# A minibinder against an archaeal Trm112p-like protein

The target was a Trm112p-like protein from Archaea.

Target sequence: MNKKMMNILACPIDKHFPLEIFESKMKDDVVVEGALYCTDCSRFYPIIEEIPIMLPDELRDKKQDIDFLNNNQEKLPEKIIKQASPWHL

Starting binder: GKVLINILDKNGKVLFKHELPKDVELPDDDDETYKFQALPGVTITIKSDGTVTITDADGKSVTVTLDKDDNKLIKAEDKNYSYEVEYIN

Predicted structure:
Amino acid sequence: MNKKMMNILACPIDKHFPLEIFESKMKDDVVVEGALYCTDCSRFYPIIEEIPIMLPDELRDKKQDIDFLNNNQEKLPEKIIKQASPWHL
Amino acid sequence: GKVLINILDKNGKVLFKHELPKDVELPDDDDETYKFQALPGVTITIKSDGTVTITDADGKSVTVTLDKDDNKLIKAEDKNYSYEVEYIN
């Protein structure tokens, strides 16, 4: 993910801006893996293979999201890993 | 003013809605695009020249250009979705 996108991305659910970003893996200035977080609704949005996945709840893949959380639990904050919406570990 | 991107199903239900501020800084060059996933298999790409490309899971794409001086609703569709891009005052 290009970090300049933090200036354009709002929560797709409640339109809150700005989102918070937490990096798990970087390549130069690009976020390869990480999460966006909405402080208003407590939703997280995975960044996978440089792409933030900005899906509404009903279109999210729970298994993929749980796998993502498991793979990133050592680098992402507890408010995402243990407490975020729509699901957490 | 803002730019609104809507993605609708074939029944006209809005599945994705995102607003871009008109004054947001675009990517600096063609190698530094903004890219995010809006629906399962649907990616939005924003280039340095202001083009917005919506690409589906089959690799088919629809392209529109952001024009700050044109309050025109631009409509497009593919096999699965309808797309609407407009300026909002």

All structures here were computed, and every verdict on binding comes from a prediction rather than a measurement.

## Mutant 1: Pro40Lys

Pro40, in the loop after the binder's strand 3, rested against target Leu55 and Leu59. Replacing it with lysine was predicted to impair binding, so the starting sequence remained the working design. Lys40 only grazed Leu55, and binder His18 lost its hydrogen bond to the target backbone. Proline's compact, rigid ring probably suited this leucine patch better than a flexible, charged chain.

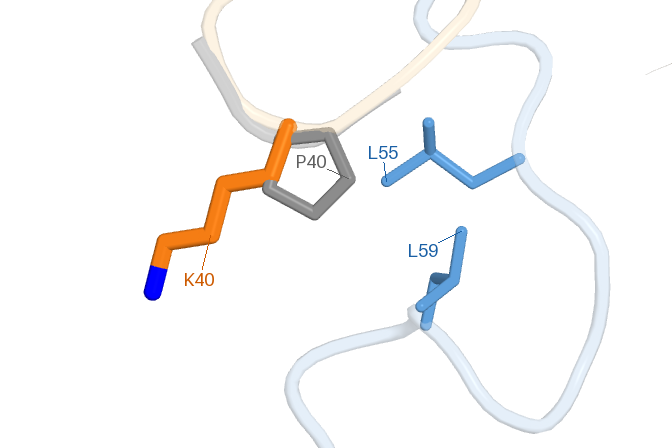
Pro40Lys beside target Leu55 and Leu59, with the old side chain gray, the new one orange and target residues blue, as in all the close-ups. These views use one predicted model apiece and draw its polar contacts as dashes; some don't hold up in repeat predictions, and the text doesn't count them.

## Mutant 2: Lys35Tyr

Binder Lys35, on strand 3, lay against target Ile51. Tyrosine in its place brought a large predicted loss and was discarded. The complex could no longer be modelled reliably. Lysine's slender hydrocarbon stem may have fitted where a broad ring could not.

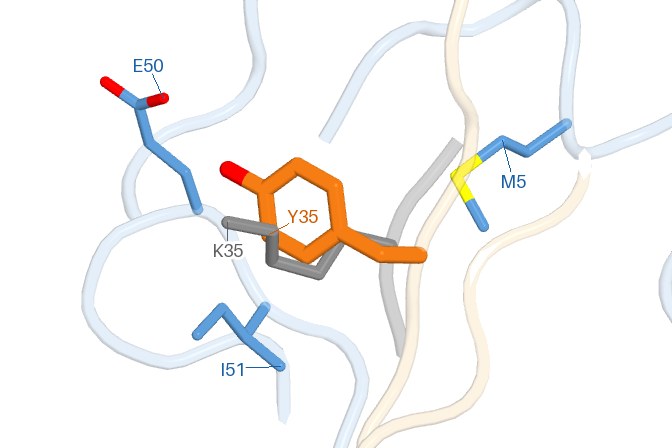
Lys35Tyr with target Met5, Glu50 and Ile51.

## Mutant 3: Glu25Gln

Glu25, in a binder loop, formed a salt bridge with target Lys4. Removing its charge left predicted binding essentially unchanged, and the working design kept glutamate. Gln25 merely brushed target Ile8. The bridge seemed dispensable, perhaps because binder Asp28 also paired with Lys4.

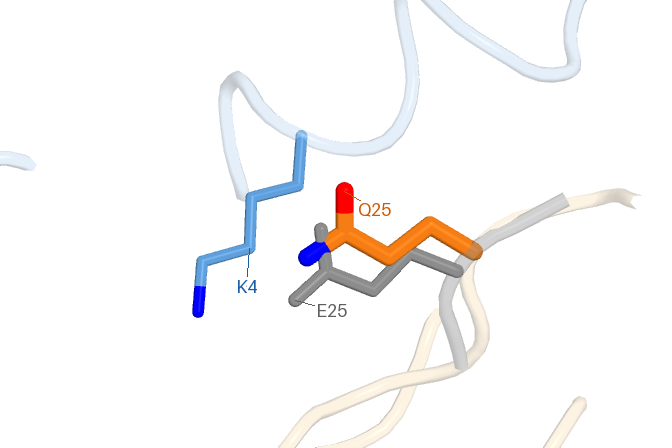
Glu25Gln near target Lys4.

## Mutant 4: His18Ser, Tyr34Val, Lys35Glu, Gln37Thr

On binder strand 2, His18 hydrogen-bonded to the backbone of target Ile8 and touched Leu9 and Ala10. On strand 3, Tyr34 covered target Asn2, Lys4, Met5 and Ile8, Lys35 met Ile51, and Gln37 touched Ile53 while pairing backbone to backbone with Pro52 and Met54.

The modelled interface deteriorated severely, and the set was dropped. No dependable binding arrangement emerged. Shortening several contact residues probably removed too much surface, though no single mutation could be blamed.

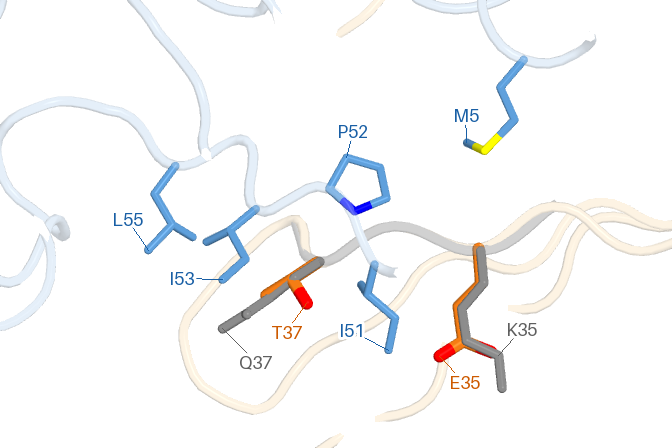
Gln37Thr and Lys35Glu with target Met5, Ile51, Pro52, Ile53 and Leu55.

## Mutant 5: Pro40Ile

Binder Pro40, the contact for target Leu55 and Leu59, now became isoleucine. This was a much poorer predicted binder and was set aside. Its placement on the target was uncertain. Since a hydrophobic replacement did not serve either, proline's shape or its restraint of the loop probably mattered.

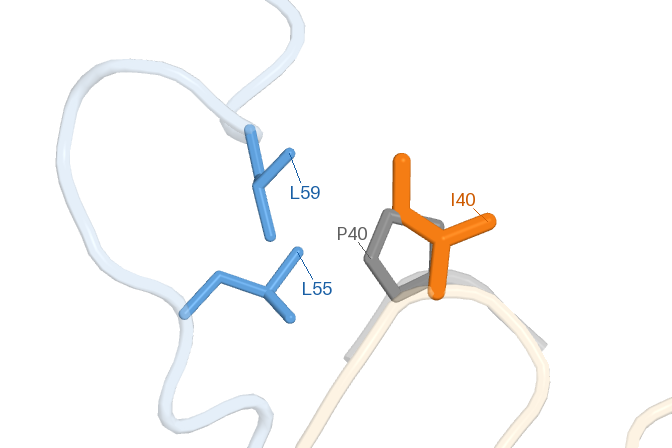
Pro40Ile beside target Leu55 and Leu59.

## Mutant 6: Phe36Ala

Phe36, on binder strand 3, nestled among target Met5, Leu9, Pro52 and Met54. Cutting it back to alanine was predicted to impair binding greatly, so phenylalanine stayed. No convincing complex was obtained. The ring probably anchored the binder by filling a hydrophobic site that a methyl group would leave empty.

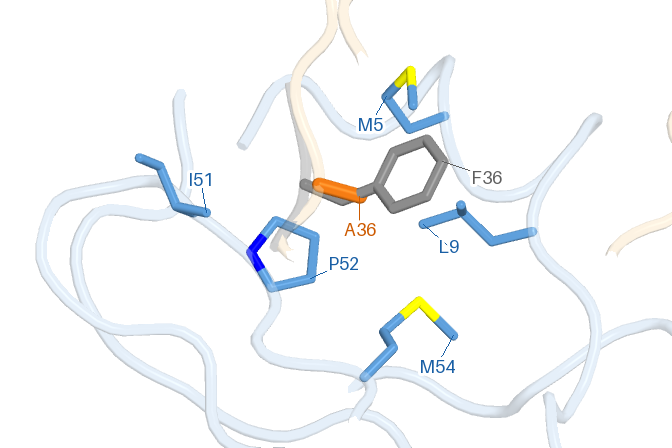
Phe36Ala amid target Met5, Leu9, Ile51, Pro52 and Met54.

## Mutant 7: Lys35Trp

Tryptophan replaced binder Lys35, the neighbor of target Ile51. A large predicted loss ruled it out. As with tyrosine, the binder found no well-defined position, strengthening the inference that bulky rings fitted poorly here.

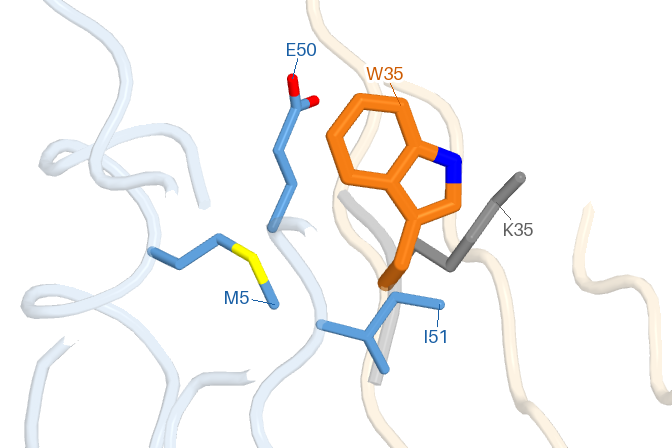
Lys35Trp with target Met5, Glu50 and Ile51.

## Mutant 8: Ile46Val

Ile46, on binder strand 4, only just reached target Ile8. With valine the modelled interface deteriorated, and isoleucine was retained. Val46 made no consistent target contact. The missing carbon may have helped enclose Ile8 or supported neighboring binder side chains.

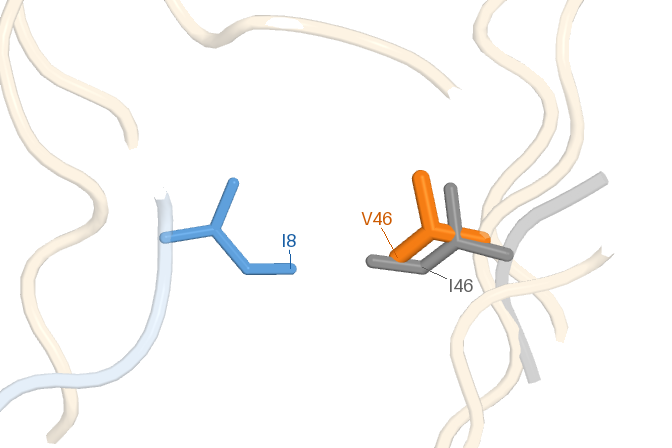
Ile46Val near target Ile8.

## Mutant 9: His18Gln

Binder His18 touched target Leu9 and Ala10 and hydrogen-bonded to the Ile8 backbone. Glutamine gave a predicted gain, and this mutant became the working design.

Gln18 still touched Leu9 and Ala10 but bonded to the backbone of Ala10 instead. Elsewhere, binder Lys13 formed a salt bridge with target Glu58, binder Phe16 met target Pro12, and binder Glu32 hydrogen-bonded to target Asn2, while binder Leu20 lost Ile8. The flexible amide may have reached the target backbone more comfortably than the ring, letting the binder settle differently.

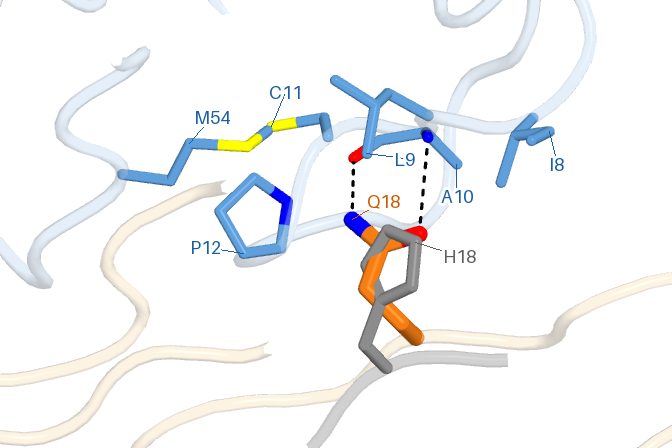
His18Gln with target Ile8, Leu9, Ala10, Cys11, Pro12 and Met54.

## Mutant 10: Phe16Tyr, Lys17Phe, Gln18Ser, Gln37Asn

On binder strand 2, Phe16 touched target Pro12, Lys17 sat against the like-charged target Lys15, and Gln18 bonded to Ala10. Binder Gln37 paired with the target backbone and touched Ile53 and Leu55.

Together the mutations were predicted to impair binding severely, and none was kept. Tyr16 only skimmed Pro12 and Met54, Phe17 still met Lys15, and Asn37 preserved the backbone pairing but lost Leu55. Ser18 had no stable target contact. The shorter side chains at 18 and 37 plausibly fell short, although neither was tested alone.

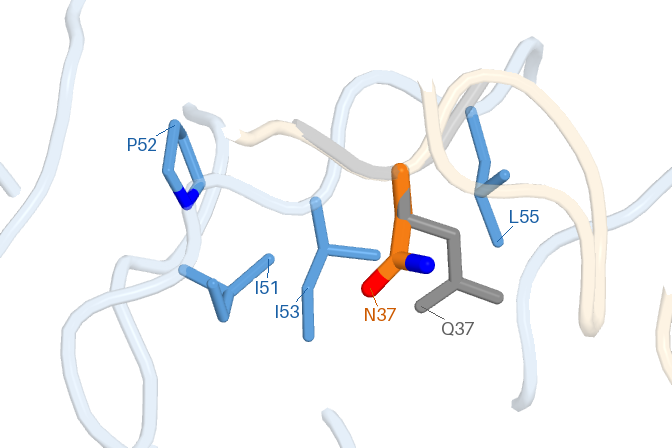
Gln37Asn with target Ile51, Pro52, Ile53 and Leu55.

## Mutant 11: Glu19Val

Glu19, on binder strand 2, formed a salt bridge with target Lys15. The valine mutant was a poorer predicted binder and was not adopted. Val19 only grazed target Ile8. Binder Leu20 regained Ile8 and binder Glu32 paired with target Lys4, but these apparently did not make up for losing an acidic partner for Lys15.

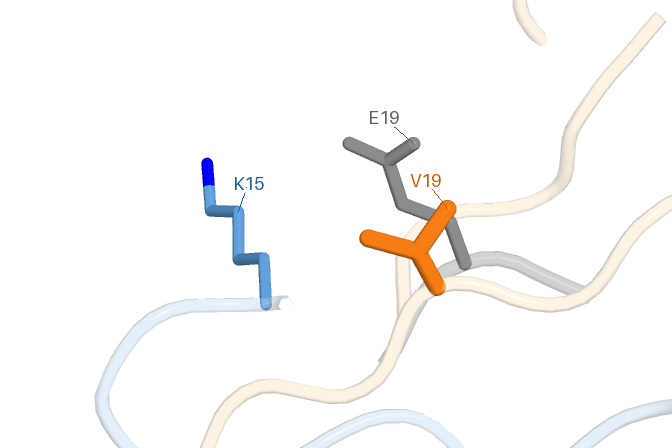
Glu19Val near target Lys15.

## Mutant 12: Leu15Ala, Glu32Tyr, Tyr34Ser, Tyr81Phe

Binder Tyr34 covered target Asn2, Lys4, Met5 and Ile8, and the loop residue Glu32 bonded to Asn2. Binder Leu15 (strand 2) and Tyr81 (strand 8) lightly touched the region around target Leu59.

The combination produced a large predicted loss and was abandoned. Ser34 kept only Met5, although Tyr32 lay against Asn2 and Lys4. Ala15 remained marginal and Phe81 lost contact. Stripping the ring at 34 from the target helix was a likely, but unisolated, cause.

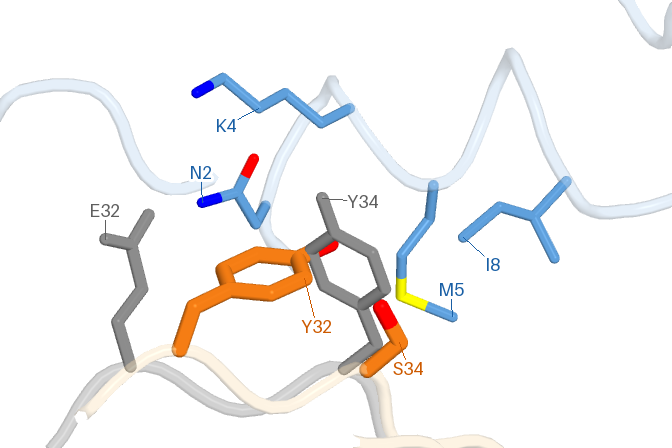
Tyr34Ser and Glu32Tyr with target Asn2, Lys4, Met5 and Ile8.

## Mutant 13: Asn6Glu, Phe16Thr, Pro21Lys, Asp78Thr

Of these binder residues, only Phe16 held a steady target contact, with Pro12. Asn6 lay on strand 1, Pro21 on strand 2 and Asp78 on strand 7. The modelled interface improved, and all four mutations entered the working design.

Lys21 formed a backbone-to-backbone hydrogen bond with target Ile8 and leaned on Ile8 and Phe17. Thr16 met target Pro56, while Glu6 and Thr78 made no lasting contact. Binder Gln18 now bonded to the backbone of target Met54, Leu20 returned to Ile8, and binder Lys17 no longer crowded target Lys15. Unlike proline, lysine has a backbone NH to donate, which may explain the new bond to Ile8, but the credit belonged to the set.

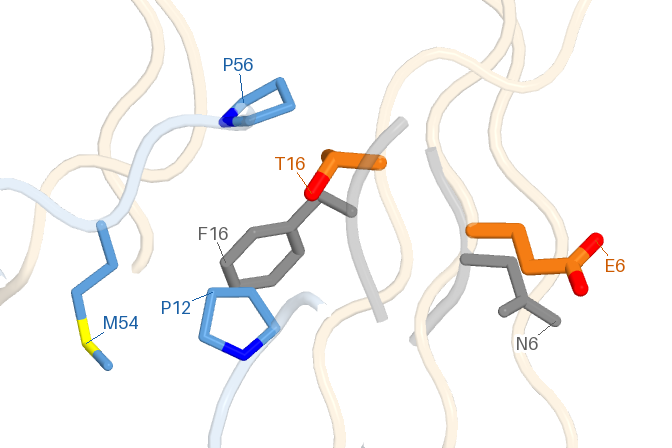
Phe16Thr and Asn6Glu, with target Pro12, Met54 and Pro56.

## Mutant 14: Lys21Pro, Gln37Tyr, Leu39Gly, Pro40Tyr

Binder Lys21 bonded to target Ile8, and Gln37 paired with Pro52 and Met54. Binder Leu39, on strand 3, touched target Pro56, and Pro40 met Leu55 and Leu59.

This was a far poorer predicted binder, so the working design stood. Pro21 lost the backbone bond and target Phe17, Gly39 lost Pro56, and Tyr40 kept only Leu59. Tyr37 preserved glutamine's contacts, suggesting that the cost lay with the other mutations.

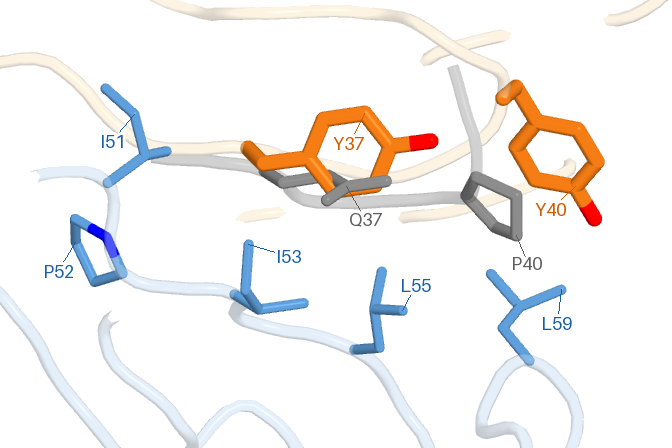
Gln37Tyr and Pro40Tyr with target Ile51, Pro52, Ile53, Leu55 and Leu59.

## Mutant 15: Leu20Asn

Leu20, on binder strand 2, sat against target Ile8. Asparagine caused a steep predicted loss and was rejected. Asn20 still touched Ile8, but binder Ile46 lost that contact and binder Glu25 lost target Lys4. A polar amide probably disrupted the hydrophobic cluster around Ile8.

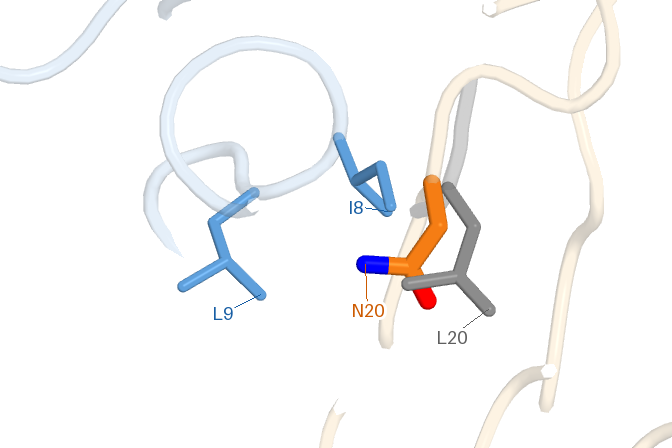
Leu20Asn beside target Ile8 and Leu9.

## Mutant 16: Leu20Lys, Glu25Met, Lys35Leu, Phe36Tyr

Binder Leu20, Glu25 and Lys35 met target Ile8, Lys4 and Ile51, respectively, and Phe36 filled the hydrophobic site. The modelled interface deteriorated sharply, and the mutations were discarded.

Lys20 and Leu35 retained their partners, but Met25 lost the salt bridge and Tyr36 lost target Leu9 and Met54. A charge beside Ile8 and a hydroxyl in the hydrophobic site could each have been costly.

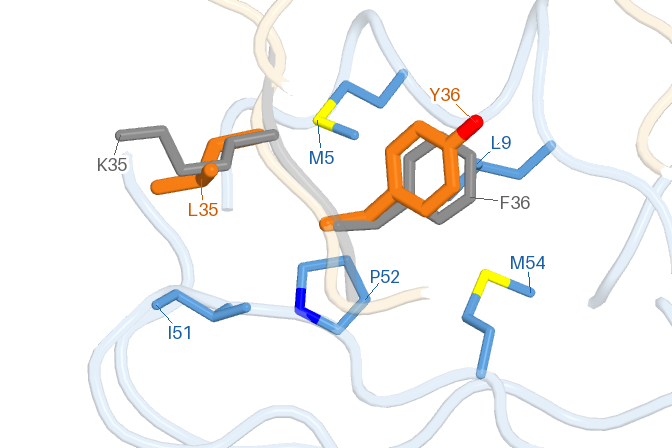
Phe36Tyr and Lys35Leu with target Met5, Leu9, Ile51, Pro52 and Met54.

## Mutant 17: Glu19Arg, Glu32Asp, Tyr34Phe, Phe36His

Binder Glu19 lay against target Lys15, Glu32 brushed Asn2, Tyr34 covered the N-terminal helix, and Phe36 occupied the hydrophobic site. The set was predicted to impair binding greatly and went no further.

Phe34 and His36 retained their predecessors' contacts, and Asp32 engaged target Asn2 and Lys4. Arg19 gained a backbone bond to target Ala10 but placed a positive charge near Lys15. That repulsion, or burial of the more polar histidine, may have outweighed the new bonds.

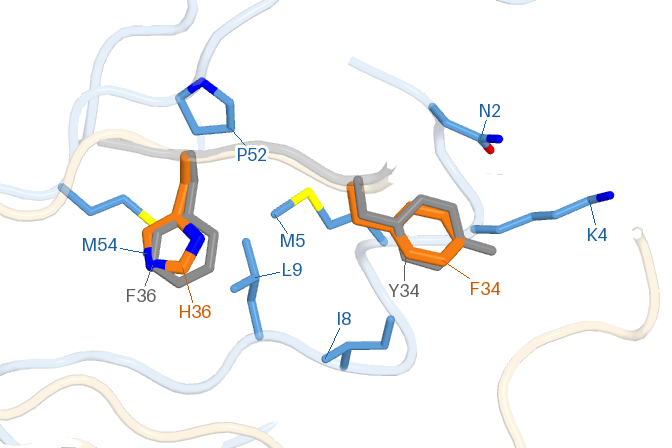
Phe36His and Tyr34Phe with target Asn2, Lys4, Met5, Ile8, Leu9, Pro52 and Met54.

## Mutant 18: Leu15Glu, Glu19Ile, Lys35Ala, Leu39Met

Binder Leu15 grazed target Pro56, Leu39 rested on it, Glu19 met target Lys15, and Lys35 met Ile51. The result was a large predicted loss, leaving the working design unchanged.

Ile19 touched Ala10 and Lys15 but offered no countercharge. Glu15 and Ala35 made only glancing contacts, Met39 shifted to target Leu59, and binder Leu20 lost Ile8. Several weakened contacts probably added up.

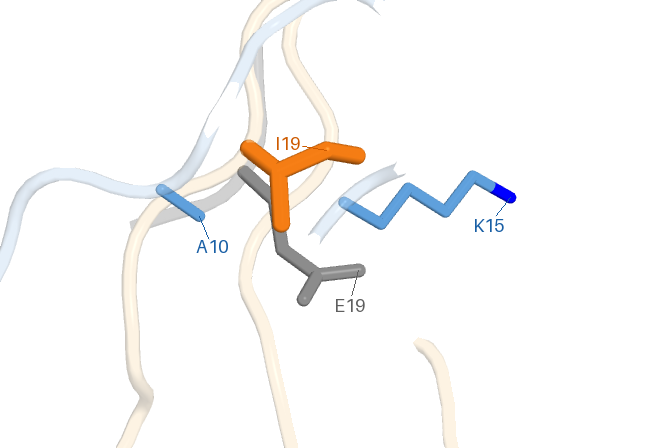
Glu19Ile with target Ala10 and Lys15.

## What this target wants from a binder

The best design was mutant 13, carrying Asn6Glu, Phe16Thr, His18Gln, Pro21Lys and Asp78Thr. Its interface was modelled with confidence, and it was a far better predicted binder than the starting design.

Final sequence: GKVLIEILDKNGKVLTKQELKKDVELPDDDDETYKFQALPGVTITIKSDGTVTITDADGKSVTVTLDKDDNKLIKAETKNYSYEVEYIN

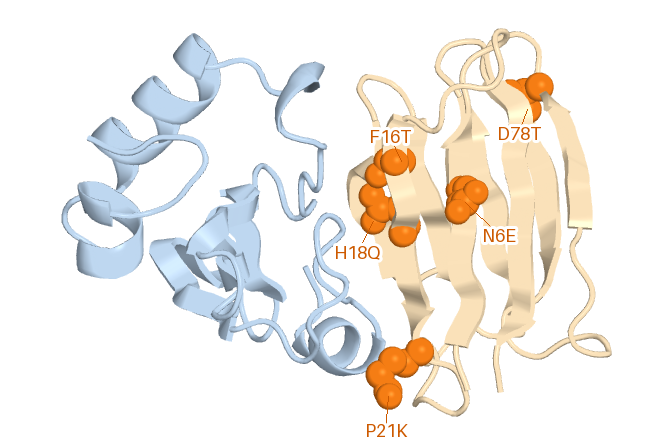
The whole final complex, with the target pale blue, the binder pale orange and side chains that differ from the start as orange spheres.

The predictions favored a hydrophobic center: binder Phe36 among target Met5, Leu9, Pro52 and Met54, and binder Leu20, Val24, Tyr34 and Ile46 around target Ile8. Beside it, they favored slender Lys35 against target Ile51, and Pro40 against target Leu55 and Leu59.

Hydrogen bonds to the target backbone framed this center, from the main chain at binder positions 21 and 37 and from glutamine at 18, though Lys21 was favored only as part of a set. An acidic residue at 19 suited target Lys15, whereas the charge at 25 was dispensable.

The predictions argued against shrinking Phe36 or Ile46, making position 20 polar, putting bulky rings at 35 and replacing Pro40. Less certainly, because the mutations came in groups, they also disfavored small residues at 18 and 34, polar rings at 36 and a positive charge at 19.